# Fitting a minibinder to a response regulatory domain-containing protein

A phenylalanine, with a tyrosine, leucines and isoleucines for neighbours, marked a greasy patch near the C-terminus of our target, a response regulatory domain-containing protein. Facing it was a helical minibinder of 89 residues. Every structure here, and every gain, loss or tie in binding, was computed rather than measured.

The target: MFKKVLIAEDLDSISNAVEQALIALSITEIDHARYCDDALLKIKKALQDKVPYDLLISDLSFKTDHRENKLTCGDELIEAVKKIQPNIKTIVFSIEDKSYRIKSLFNNLGINAYVSKGRNSIPQLQKAIQSIYSTDEKVLSAELSHALRDNSLLEIESYDITLLKLLSKGYILDEISSELKNSGIIPNGSSSIEKRINKLKIYFKANNNVHLIAISKDLGLV

The starting binder: MPPQDKRNLALAYRALEEARLNGSERAAARAIELGMEIAKRATPEERDVVHIIIIYAYRGSLLVRSDPEASREVFAKGLRNARKLRRMN

Structure prediction before any mutation:
Amino acid sequence: MFKKVLIAEDLDSISNAVEQALIALSITEIDHARYCDDALLKIKKALQDKVPYDLLISDLSFKTDHRENKLTCGDELIEAVKKIQPNIKTIVFSIEDKSYRIKSLFNNLGINAYVSKGRNSIPQLQKAIQSIYSTDEKVLSAELSHALRDNSLLEIESYDITLLKLLSKGYILDEISSELKNSGIIPNGSSSIEKRINKLKIYFKANNNVHLIAISKDLGLV
Amino acid sequence: MPPQDKRNLALAYRALEEARLNGSERAAARAIELGMEIAKRATPEERDVVHIIIIYAYRGSLLVRSDPEASREVFAKGLRNARKLRRMN
Repeated sequence: MFKKVLIAEDLDSISNAVEQALIALSITEIDHARYCDDALLKIKKALQDKVPYDLLISDLSFKTDHRENKLTCGDELIEAVKKIQPNIKTIVFSIEDKSYRIKSLFNNLGINAYVSKGRNSIPQLQKAIQSIYSTDEKVLSAELSHALRDNSLLEIESYDITLLKLLSKGYILDEISSELKNSGIIPNGSSSIEKRINKLKIYFKANNNVHLIAISKDLGLV
Repeated sequence: MPPQDKRNLALAYRALEEARLNGSERAAARAIELGMEIAKRATPEERDVVHIIIIYAYRGSLLVRSDPEASREVFAKGLRNARKLRRMN
């Protein structure tokens, strides 16, 4: 298990929750940094002292302070850290972000895991820590893994246009299911229809079904 | 297809290709406008083709600034899928 962990997080409540998760994994040396510049200084000092951190858990967004800040986000911190300690394991623990930024963190900065903050995030963070300790596998939270794969594989076909048209007519899921069944169109289960509508919302960057319908009408699809 | 709509379809393909090559949101918007104009008079089969153009142009335009490589791939896929569907009709 990791022995010495740095938590780079500006919110004390989140930093304390992460610390408790690490304690539950029997990790004994846990340090905190509220700013990116301070986190980098702690990494440098630990390297000089020959007792380096073996894991960095970092947020992406940091509040500025009244001091001069050279590093303003977690991406810049991780880049700077990887230049001086290339083999450090890294987890980004952040609010859900854009797929291209997450891809860049993995591909360009070599992070080991991305865990989305949310209701079930602490168990997911603990699972990610255990997984990346024992392997070099890249780990995404399940919610983000689905979103990233689904976006890259999403095909827009006549089935999707049919869903958008039925939504625009004010049909609820059960009514859409009935209409598809009557037309011999599959899949027609309410669960499958709901999952597909959610993928369409991600694809069109729609905040909700009303916004998805508005976009669909603006594009003349319905 | 009316001759004006045939011309507009050719212009829509060119606009989508310009969007792909140059990362142009303006060209993507032009492809959408042209597709919507064709859709007013399109048969169901023709409408399906222009819907592909519209949808992929819109998705590609969302990505132009944030992920230019993914944007170019979306525009290219739109061109391929629209042409494939048209040939099948």

That phenylalanine was target F204. Binder helix 3 lay across it, while I32 and M36 of helix 2 rested against target L219. Each mutant was compared with the best design up to that point, which I'll call the parent.

## Helix 3 and its helix 4 neighbour

We began with K77S, at a helix 4 lysine that only grazed target E155. The K77S mutant was predicted to bind about equally, and the parent stayed. The serine made no lasting contact, so the lysine's glancing touch had apparently contributed little.

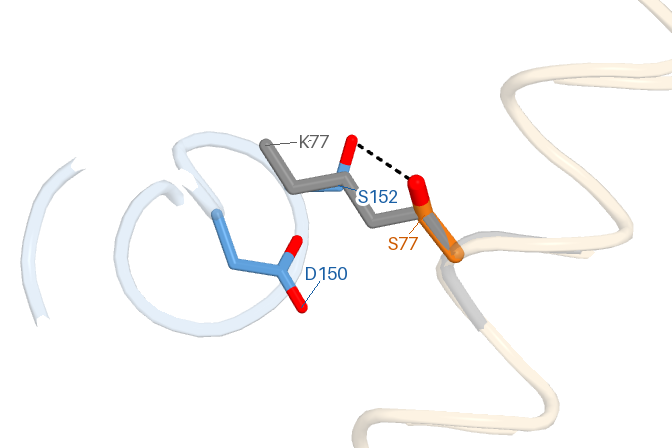
K77S near target D150 and S152, with the old binder laid onto the new pose, the old side chain gray, the new one orange and target residues blue. Throughout, dashed lines are the polar contacts of just the one model drawn; the text goes by what most predictions agree on, which may be fewer bonds.

I54Y changed a helix 3 isoleucine that nestled against target L219 and L221. Summary for I54Y: a large predicted setback. The mutant could not be placed reliably on the target, but I suspect the ring was too bulky for the space beside those leucines.

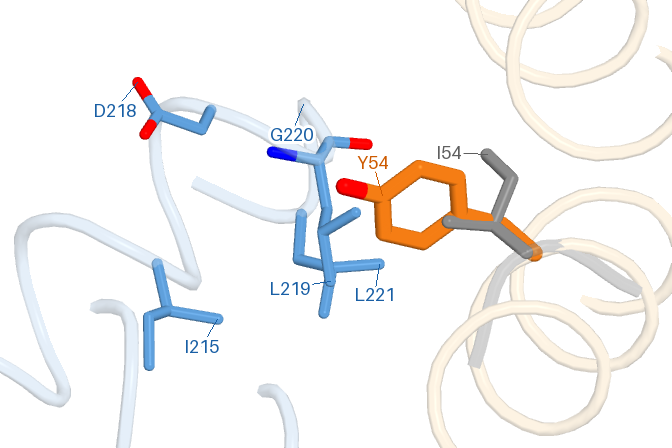
I54Y laid onto the parent's pose, with target I215, D218, L219, G220 and L221.

A turn along, Y58N replaced a tyrosine lying against target F204, I215 and L219. My guess from the modelling is that Y58N greatly weakened binding. No dependable pose emerged. A short, polar asparagine presumably could not cover the nonpolar surface that the ring had covered.

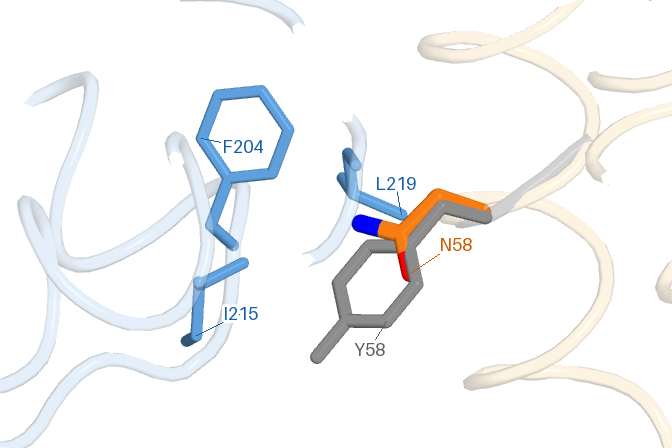
Y58N laid onto the parent's pose, with target F204, I215 and L219.

I55V trimmed a helix 3 isoleucine touching target I156, F204 and L221. Put simply, the binder was expected to stick much as before, and the edit was not kept. Valine reached the same partners, probably because it is also branched and nonpolar. Elsewhere, binder K77 leaned on target E155 and hydrogen-bonded to the backbone of L153, with no evident benefit.

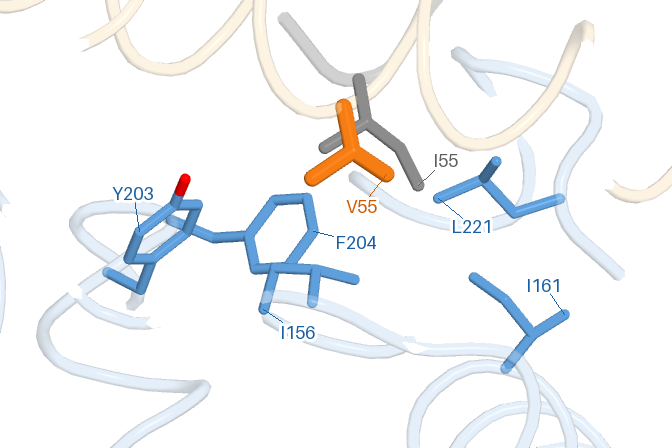
I55V among target I156, I161, Y203, F204 and L221.

Further down helix 3, L62M altered a leucine that met target F204 and K205. For this mutant, predicted binding deteriorated. Its placement was uncertain, so I can only suggest that flexible methionine held that spot less snugly than branched leucine.

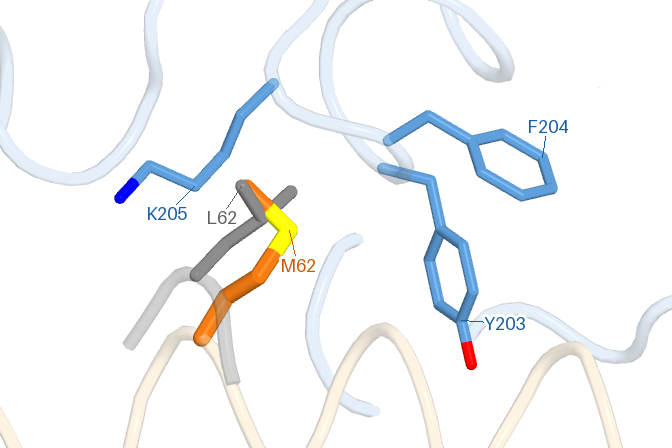
L62M beside target Y203, F204 and K205.

R59Q removed a helix 3 arginine that lay along target Y203 and hydrogen-bonded to its backbone. The R59Q mutant was predicted to bind worse. There was no trustworthy pose to inspect. Glutamine can donate hydrogen bonds too, but it may have lacked the reach or the charge.

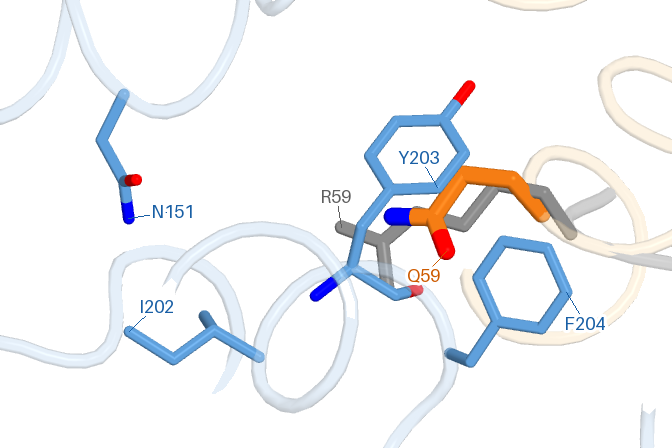
R59Q with target N151, I202, Y203 and F204.

## The rim and the scaffold behind it

With the starting design still the parent, A70L enlarged a helix 4 alanine that had no regular target partner. Summary for A70L: a predicted improvement, and it became the parent. The leucine reached target R149, S152 and L153. Binder Y56 gained a hydrogen bond to the backbone of target L154, and binder R59 gained one to S152. However, R59 also came near the like charge of target K103, and binder L62 lost touch with F204. The longer side chain plausibly helped by widening the interface.

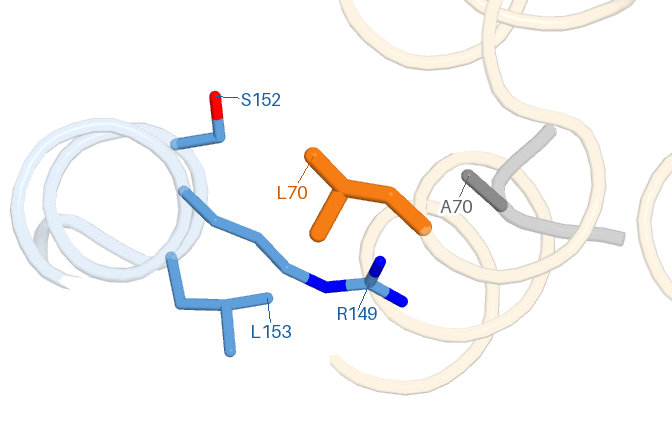
A70L with target R149, S152 and L153.

Early in helix 3, D48T replaced an aspartate with no settled target contact. My guess from the modelling is that D48T greatly strengthened binding, and the parent became D48T/A70L. The threonine sat against target S158. Binder H51 and Y58 gained hydrogen bonds to the target backbone at G220 and F204 respectively, and binder I54 closed against L221. Perhaps shedding a charge that is costly to bury let the helix seat better.

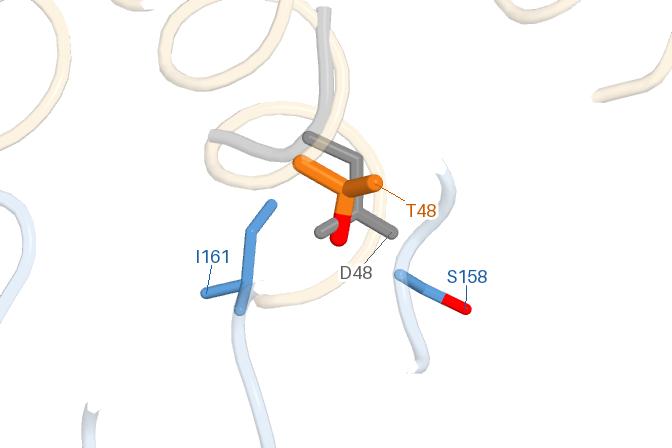
D48T beside target S158 and I161.

L21E put a charge on helix 1, where the leucine had not engaged the target. Put simply, the binder was predicted to stick about as before, so the parent stood. The glutamate found no partner either, as suited a position away from the interface.

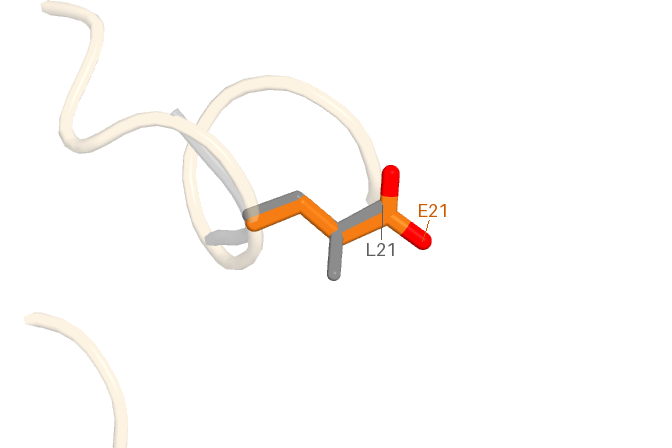
L21E, with no target residue near enough to draw.

G78A added a methyl group to a helix 4 glycine that also lacked a target partner. For this mutant, computed binding improved, and G78A joined the parent. The alanine made no lasting target contact, though binder Y56 now met target Y203, and binder Y58 lost its hydrogen bond to the F204 backbone. Those contacts did not clearly explain the gain. Alanine favors helices more than glycine does, so it may have steadied the fold.

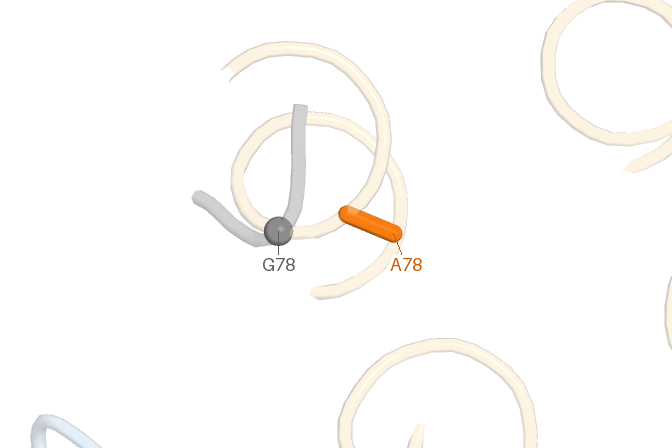
G78A, with no target residue within drawing distance.

## The target-facing sides of helices 3 and 4

L70N revisited the leucine that now rested on target S152 and L153. The L70N mutant was predicted to bind about equally, and leucine stayed. Asparagine merely brushed S152, while binder K77 gained a hydrogen bond to the backbone of target L154. That bond may have compensated, or the leucine's greasy contact may have been dispensable in this parent.

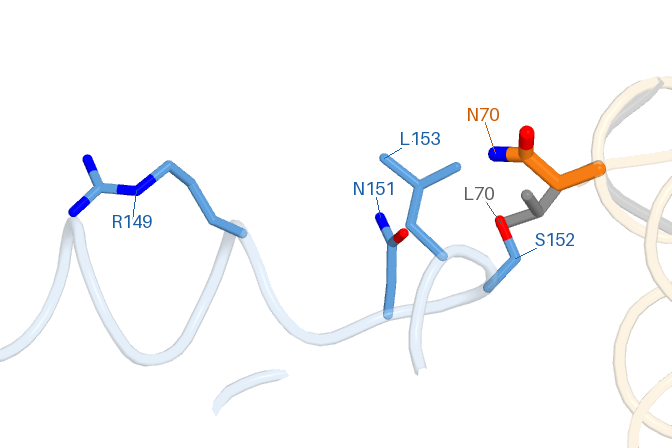
L70N with target R149, N151, S152 and L153.

E73S shortened a helix 4 glutamate that skimmed target L153. Summary for E73S: a neutral change in the prediction, and not carried forward. Serine had no persistent contact, and there had probably been little to lose.

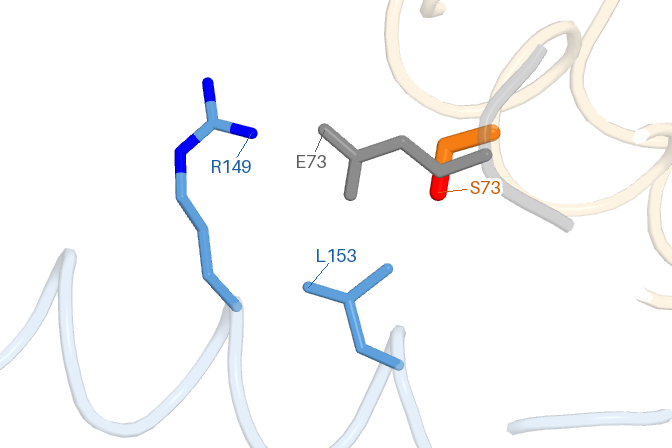
E73S near target R149 and L153.

Back on helix 3, I55Q replaced the isoleucine now surrounded by target I156, Y203, F204 and L221. My guess from the modelling is that I55Q weakened binding severely. The mutant had no convincing pose. Since valine had been tolerated earlier, the likely trouble was a polar amide in an oily pocket.

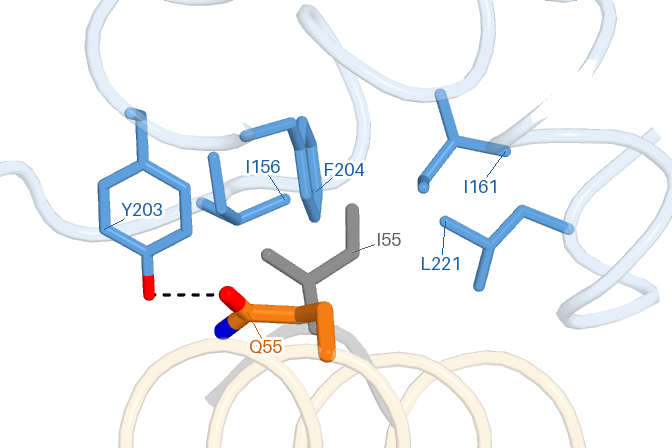
I55Q among target I156, I161, Y203, F204 and L221.

I54W swapped the neighbouring isoleucine, still against target L219 and L221, for tryptophan. Put simply, the binder was expected to stick far less tightly. The tryptophan did touch L219, G220 and L221, but binder H51 lost its hydrogen bond to the G220 backbone. As with tyrosine, I infer that a large ring kept the helix from seating properly.

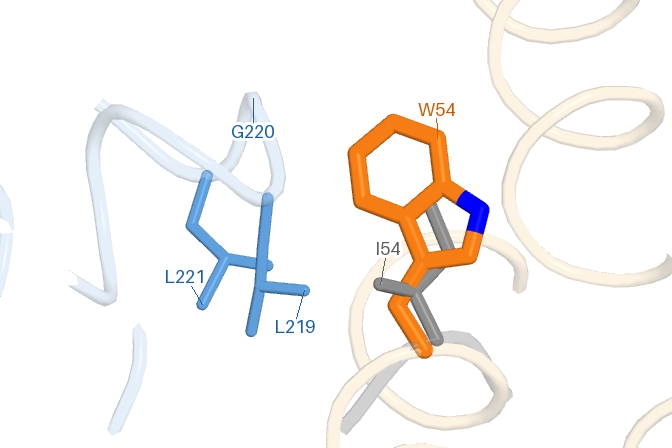
I54W with target L219, G220 and L221, the old binder laid onto the new pose.

E69R reversed the charge of a helix 4 glutamate with no steady partner on the target. For this mutant, predicted binding persisted essentially unchanged, and the parent was retained. Arginine found no partner either, suggesting that charge mattered little here. Binder K77 gained a hydrogen bond to the backbone of target L154, to no apparent advantage.

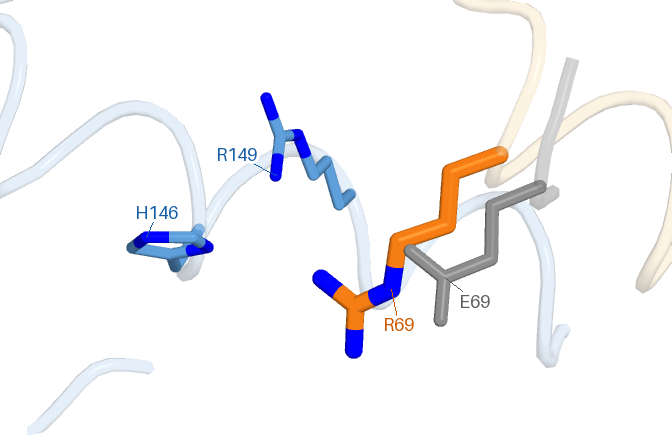
E69R near target H146 and R149.

## The whole interface

The best design overall was D48T/A70L/G78A. It was predicted to bind far better than the start, and its interface was modelled with confidence.

Its sequence: MPPQDKRNLALAYRALEEARLNGSERAAARAIELGMEIAKRATPEERTVVHIIIIYAYRGSLLVRSDPELSREVFAKALRNARKLRRMN

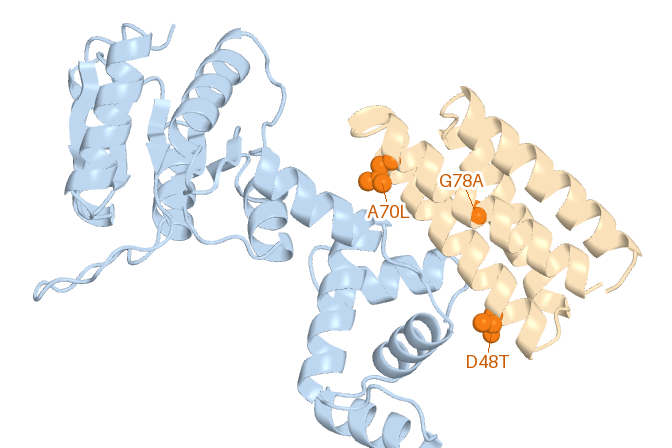
The final complex, with the target pale blue, the binder pale orange and the side chains that differ from the start as orange spheres.

So what did this target want? The predictions favored a closely fitted, largely nonpolar face on binder helix 3. That meant isoleucine at 54 against target L219 and L221, isoleucine or valine at 55 beside I156 and F204, tyrosine at 58 across F204, I215 and L219, and leucine at 62. Arginine at 59 supplied hydrogen bonding to the target backbone around Y203.

Around that core, they favored threonine over aspartate at binder position 48, and alanine over glycine at 78. At 70, leucine outdid alanine, although asparagine later served about as well. The edits at 21, 69, 73 and 77 made little difference.

They argued against large aromatic rings at 54, polar amides at 55 or 58, glutamine at 59 and methionine at 62.